# A nanobody against an Aureobasidium NTF2-like protein

Target, an NTF2-like protein from Aureobasidium (possibly one domain of it): MTTSPSTHSFQDDQDFRRISWSWAKAYDTKDWALLRSICAPTVQWLYNSLNAQFVDKQMTIDEYVEEMSAMTGLGDPRLSTQHLLGAVVFEEVVFNGQCYIVGDWQAQASHRRILANGEVRVWDGFSYVRHYYARDVNHKWQLAGVQPHTVLISDGHPGLVLGKFD

Starting nanobody, 118 residues: EVQLQASGGGLVQPGGSLRLSCAASGIIDDFNFMSWYRQAPGKQREVVATIYRDGLTFYQDSVEGRFTISRDMAKNTVYLQMNSLKPEDTAVYFCNAAEGVFGTKNYWGQGTQVTVSS

Structure prediction before any mutation:
């Protein structure tokens, strides 16, 4: 009697959870070394469906870290965030001819920017987010893509919290 | 270095039309979006219209139906066609381009004055 191997195992699921937790923590604590440590050499950043001002882009890991860590992005210490990930389903998908394991996470991203005058600007997004996982040459799982989808609620908007503020 | 040059302002009577132009030194398809802003005396600068890379547009409520933002990729230029102008449209108009995956790296042109007066 033979069983067909799963494309991912229970241990793989634990690796996916660790990667996605690390992604959220890296964003929220602005730990860009942690972000770099979990990413594939190329990352699909697919945020246009979240807000039209965002651009879908395939980035090298260097480009991805540069974009996320910018003072006009998530790098400004006066911008506080929490990317809360909830329940998840893992599944196989094909994207641009490549097979991935995808975690489809419930997500809430909270944003607070403190202005010089003490005013607090708010943007909270309630959605699902796909995290795409791919294996490296050493069979280690890495984050290869991030794609918000199914936007449920948006309190405020990204322009209130992201960018340059005087 | 991106440079934007806005032109086409002037004095016009209520109900009249003007067409603003914004010529870009970079390829306009490389920006997340381009916008027209305006600033009336004593007021903060406000967005009037935006055109996104995918061609979607946004208009401030007070100008929707009267103003049209468009682009000419061959001339590397973004336009604002302003019809049915009202005195409250009087302002200095600025063009803006945004880049970066968040659309938060902004470049500004110098303003062009629009005055609507009888």

The site spanned strand residues (Trp45, Val55, Met59, Arg121), helical residues (Glu67, Met68, Gly159) and loops around Gln53, Thr72 and His157. Initially, binder Tyr52 and Arg53 in CDR2 lay against target Gln53 and Val55, while Val101 and Phe102 in CDR3 met a largely hydrophobic patch around target Trp45.

Every structure and outcome here was computed, not measured in an assay. Numbering is sequential along each chain, not an antibody scheme. Each variant was built on, and compared with, the best design so far, called the working design.

## The CDR1 and CDR2 edge

Scored the Asn32Val, Phe58Glu variant; the predicted verdict was beneficial. In CDR2, Phe58 had lacked a steady partner, whereas Glu58 formed a salt bridge with target Arg121. In CDR1, position 32 went from grazing target Gln53 to a backbone hydrogen bond, and binder Arg53 gained packing there. Charge pairing plausibly helped, though neither swap was isolated. Both entered the working design.

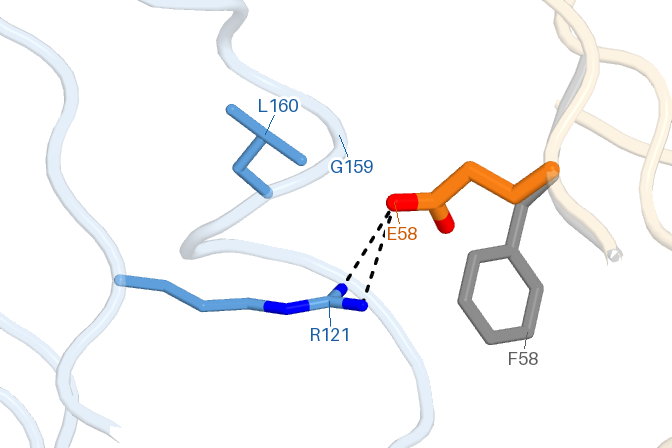
Phe58Glu near target Arg121, with the old side chain gray (overlaid on the new pose), the new one orange and target residues blue. Each close-up shows one of several predicted models, with close polar atoms joined by dashes; the text follows the consensus of the predictions, so the two can differ.

## CDR3 and its neighbors near target Glu67

Under Gly100Tyr and Thr104His, predicted binding was far worse. Gly100 had only brushed target Glu67, while Thr104 had hydrogen-bonded to it and packed against it and target Ala70. The variant could not be placed reliably; two rings may have crowded this stretch of CDR3.

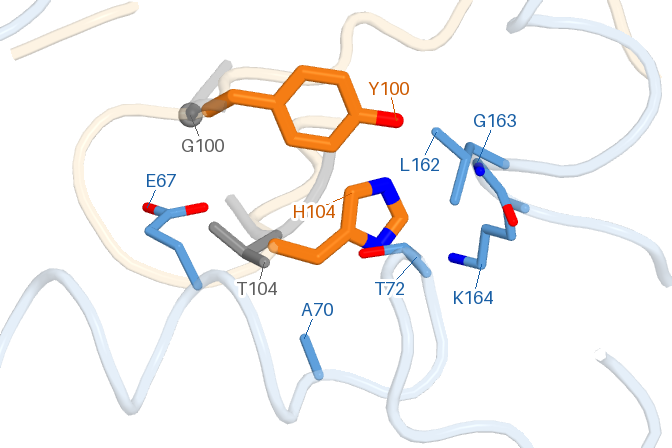
Gly100Tyr and Thr104His overlaid on the earlier pose, near target Glu67 and Ala70.

With Leu56Phe, Val101Ala and Asn106Asp, the modelled association deteriorated sharply. Leu56 in CDR2 had rested on target His157. Val101 had contacted target Trp45, Met59, Glu67 and Met68, while Asn106 had no lasting partner. Without a dependable pose, the contacts could not identify the cause.

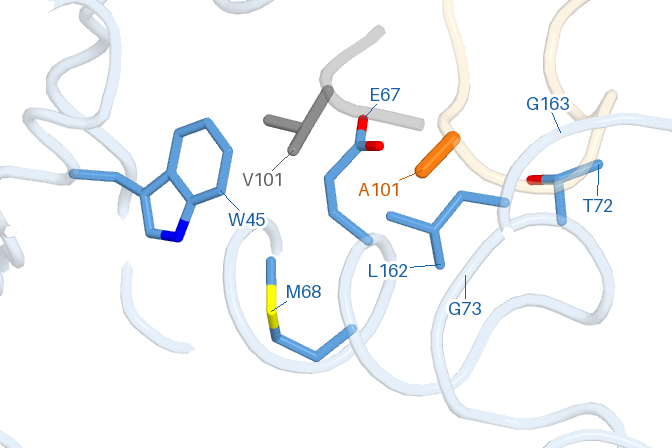
Val101Ala overlaid on the earlier pose, near target Trp45, Glu67 and Met68.

## CDR2 and the CDR3 tip

Scored the Arg53Leu, Leu56Asn variant; the predicted verdict was strongly detrimental, and the pose uncertain. Binder Arg53 had hydrogen-bonded to the backbone of target Ala52 and packed against target Gln53 and Val55. Leucine cannot donate that side-chain bond, and Asn56 offered less nonpolar surface for target His157. Either could have mattered.

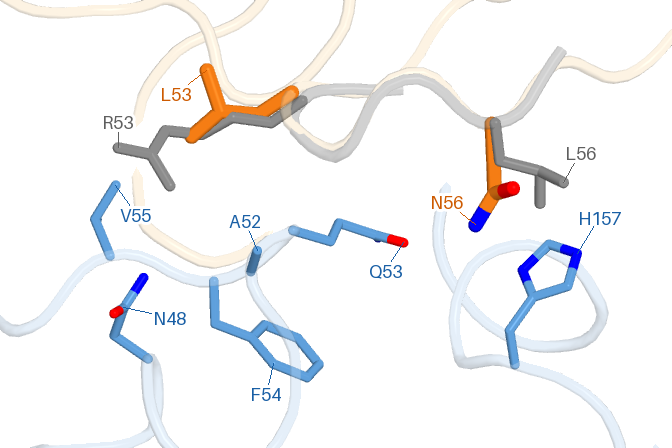
Arg53Leu and Leu56Asn near target Ala52, Gln53, Val55 and His157.

Under Leu56Gln, Val101Tyr and Phe102Lys, predicted binding was much worse, with no trustworthy placement. Binder Phe102 had nestled among target Trp45, Phe54, Met68, Gly73 and Leu162. Burying lysine's charge there would probably be costly, although the bulkier residue at 101 and the polar one at 56 could also have contributed.

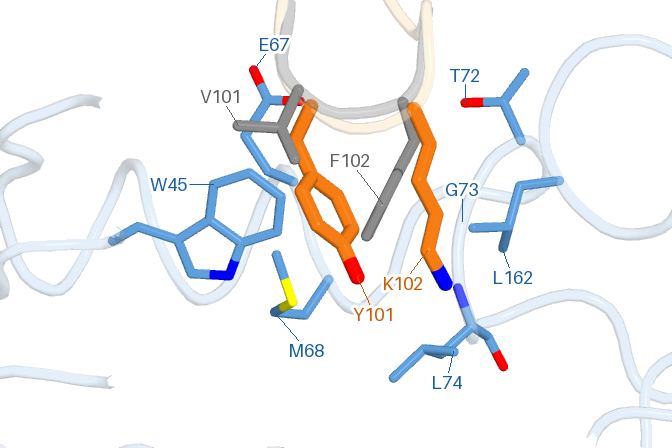
Val101Tyr and Phe102Lys overlaid on the earlier pose, near target Trp45, Met68 and Leu162.

With Asp54Glu and Val101Glu, the modelled association weakened greatly, and no clear pose emerged. Binder Asp54 had hydrogen-bonded to target His157, a fit that a longer side chain might disturb. Glu101 would also have put a negative charge beside target Glu67 and the hydrophobic Trp45.

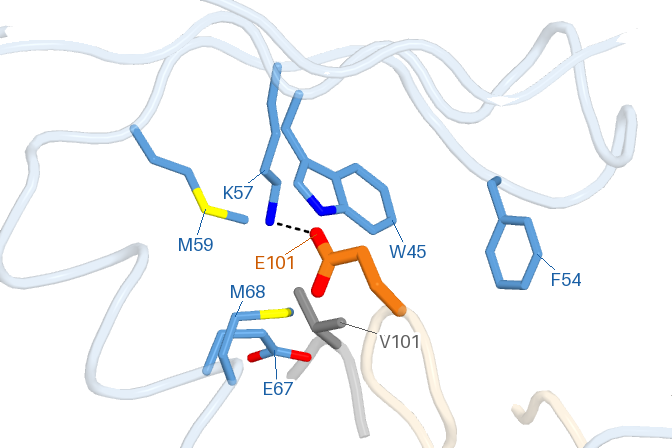
Val101Glu near target Trp45, Met59 and Glu67.

Scored the Arg53Val, Asp54Gln variant; the predicted verdict was heavily detrimental, and the placement doubtful. The original pair had hydrogen-bonded to target Ala52 and His157, and both had packed against target Gln53. Removing arginine's donors while lengthening and neutralizing the aspartate probably upset that polar network.

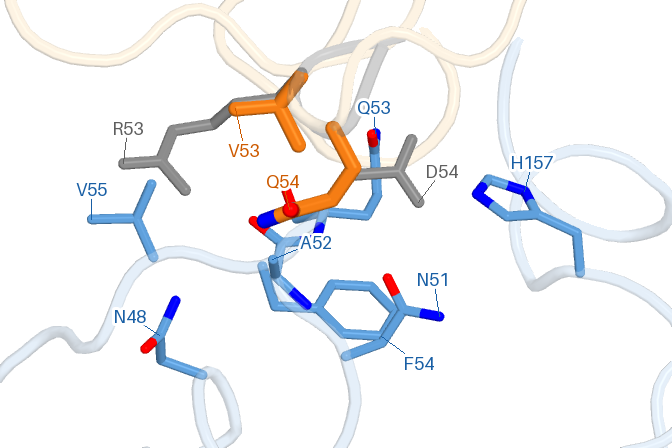
Arg53Val and Asp54Gln overlaid on the earlier pose, near target Ala52, Gln53 and His157.

Under Tyr52Lys and Gly103Glu, predicted binding was far worse, without a credible pose. Binder Tyr52 had lain against target Gln53, His157 and Gly159, hydrogen-bonding to the backbone of the last. Lysine lacks that flat ring. Gly103 had just skimmed target Thr72, but its flexibility may have served the CDR3 turn.

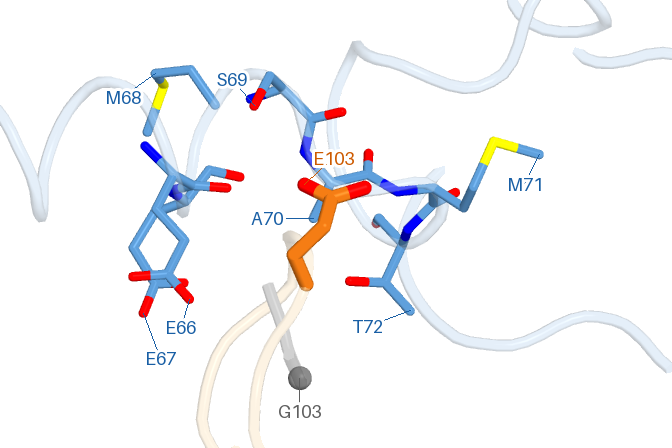
Gly103Glu overlaid on the earlier pose, near target Glu67, Ala70 and Thr72.

With Leu56Arg and Phe102Trp, the modelled association deteriorated. Binder Trp102 kept the hydrophobic patch, reached target Tyr47 and Leu74, and hydrogen-bonded to the backbone of target Glu67. Binder Thr104 gained contacts too, but the pose shifted. Arg56 met target Ala52 instead of His157, binder Tyr52 lost His157 and its Gly159 bond, and Val32 lost its backbone bond. The CDR3 gains apparently did not repay those losses.

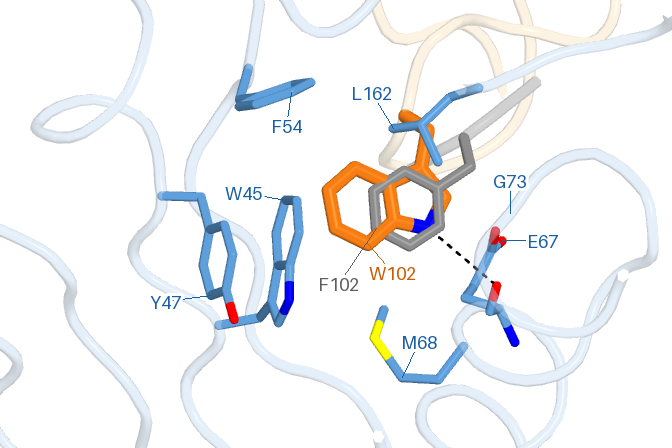
Phe102Trp among target Trp45, Tyr47, Phe54 and Met68.

## Along target Glu67, Thr72 and Lys164

Scored the Phe33Tyr, Gly100Asp variant; the predicted verdict was strongly detrimental, with the pose unresolved. Phe33 in CDR1 had packed against target Lys164, and tyrosine added only a hydroxyl. Asp100 would have brought an acid near target Glu67 while removing glycine's flexibility, a plausible but unproven cause.

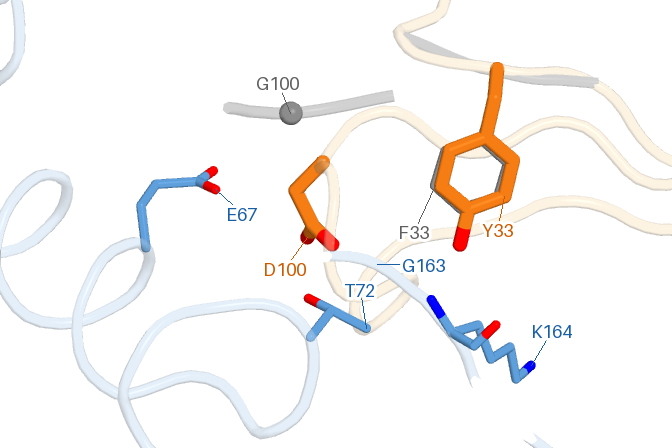
Phe33Tyr and Gly100Asp overlaid on the earlier pose, near target Glu67 and Lys164.

Under Leu56Val, Val101Ala and Thr104Ser, predicted binding was better. Val56 still rested on target His157. Ala101 gave up target Met59 and Met68 but kept Trp45 and Glu67, including the backbone bond to the latter. Ser104 retained its Glu67 hydrogen bond while shedding packing. Binder Val32 and Arg53 lost backbone bonds to target Gln53, so the contacts did not explain the gain. All three swaps joined the working design; Val101Ala, previously part of a losing variant, was evidently tolerated here.

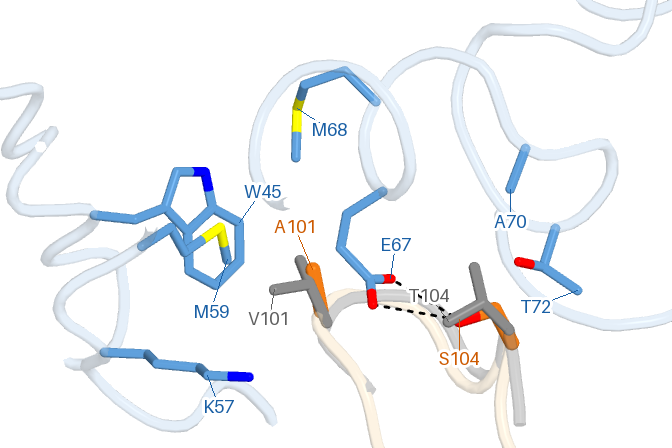
Val101Ala and Thr104Ser near target Trp45, Glu67 and Ala70.

With Phe33Tyr and Asn106Asp, the modelled association improved. Tyr33 kept the packing against target Gly163 that Phe33 now made, and added a hydrogen bond to the backbone of target Lys164. Position 106, previously unpartnered, formed a salt bridge with that lysine. Both swaps were carried forward. Their earlier setbacks probably reflected the accompanying swaps or the older background.

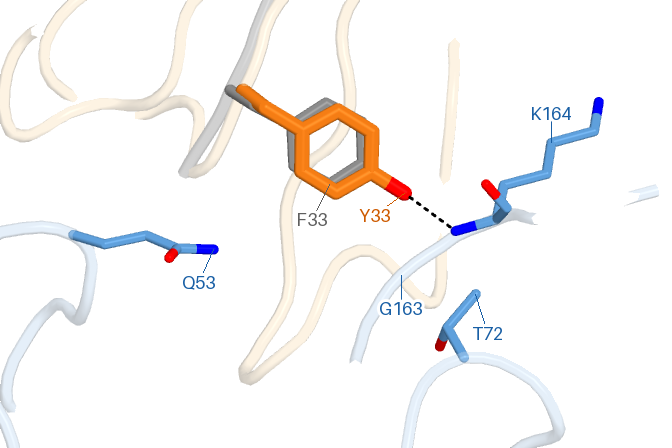
Phe33Tyr beside target Gly163 and Lys164.

Scored the Arg53Asn, Ala101Leu, Gly103Arg variant; the predicted verdict was severely detrimental, with no reliable placement. Binder Arg53 had been bonding to the backbones of target Ala52 and Phe54, perhaps beyond asparagine's reach. The other swaps added bulk on both sides of binder Phe102, near target Trp45 and Thr72, and may have crowded the tip.

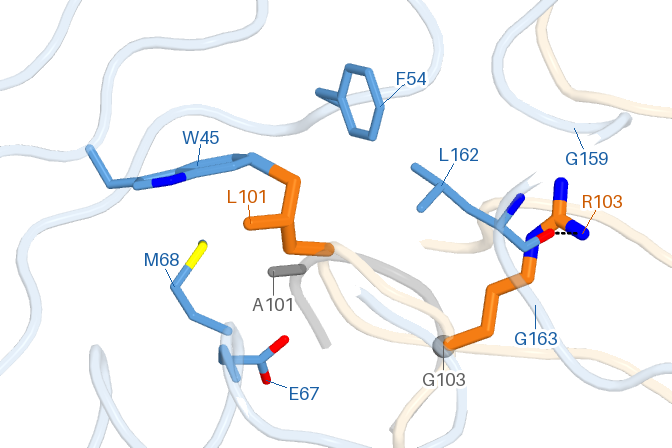
Ala101Leu and Gly103Arg near target Trp45, Glu67 and Met68.

## Around target Gln53 and Gly159

Under Val32Asn and Tyr52Ser, predicted binding was much worse, and the pose unclear. Val32 had made only glancing contact with target Gln53, and asparagine restored the starting residue. The likelier cause was serine, too short to replace tyrosine's packing or reach target Gly159.

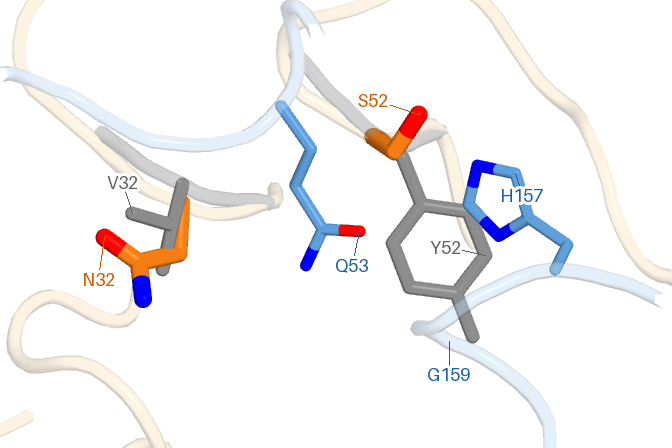
Val32Asn and Tyr52Ser overlaid on the earlier pose, near target Gln53, His157 and Gly159.

With Asp29His and Tyr52Leu, the modelled association weakened. Position 29 in CDR1 lost its faint contact with target Val55. Leu52 kept target Gln53 but lost His157 and Gly159, hydrogen bond included. New backbone bonds from binder Val32, Arg53 and Asp54 to target Gln53 apparently could not compensate.

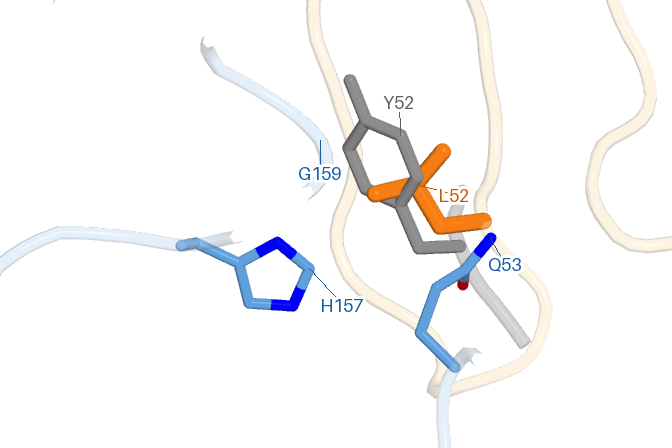
Tyr52Leu near target Gln53, His157 and Gly159.

Scored the Tyr52His, Arg53Lys, Phe102Tyr variant; the predicted verdict was strongly detrimental. Binder His52 preserved the packing but hydrogen-bonded to target Gln53 instead of Gly159. Lys53 also kept its packing but lost both bonds to the target backbone. Tyr102 stayed in the hydrophobic patch, adding target Leu74 and a backbone bond to Thr72. The lost CDR2 bonds, or a hydroxyl in nonpolar surroundings, could explain the drop.

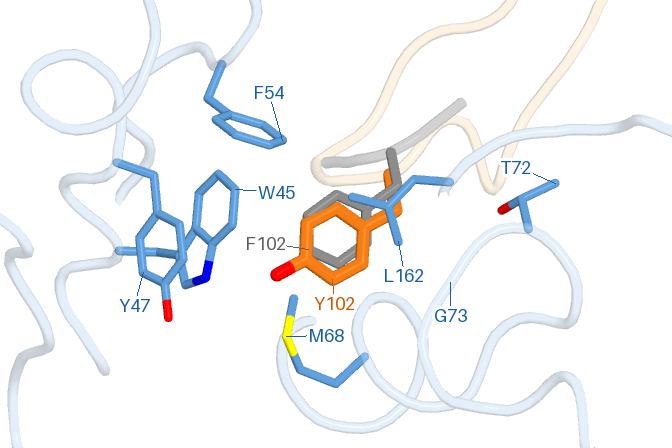
Phe102Tyr among target Trp45, Phe54, Met68 and Leu162.

## The whole interface

The best design carried Asn32Val, Phe33Tyr, Leu56Val, Phe58Glu, Val101Ala, Thr104Ser and Asn106Asp. It was predicted to bind far better than the start, with a confidently modelled interface.

Final sequence: EVQLQASGGGLVQPGGSLRLSCAASGIIDDFVYMSWYRQAPGKQREVVATIYRDGVTEYQDSVEGRFTISRDMAKNTVYLQMNSLKPEDTAVYFCNAAEGAFGSKDYWGQGTQVTVSS

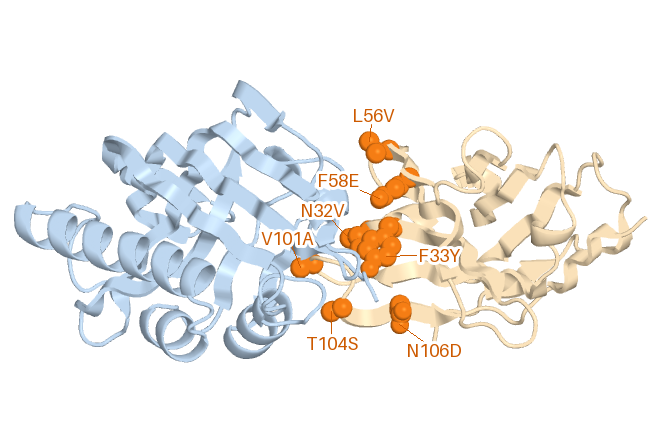
The final complex, with the target pale blue, the binder pale orange and the changed side chains as orange spheres.

No swap was tested alone, so individual preferences remain inferences. In CDR3, the predictions favored phenylalanine at 102 for the patch around target Trp45, Phe54 and Met68, flanked by small residues: Gly100, Ala101, Gly103 and Ser104, whose hydroxyl suited target Glu67. In CDR2, they favored Tyr52, Arg53 and Asp54, which combined packing with hydrogen bonds to the target backbone and His157, plus a compact aliphatic residue at 56. At the edges, they favored binder Glu58 and Asp106 opposite target Arg121 and Lys164, and Tyr33 reaching that lysine's backbone.

They disfavored added bulk or charge at the CDR3 tip, acids beside target Glu67, and replacements at binder positions 52 to 54, even conservative ones.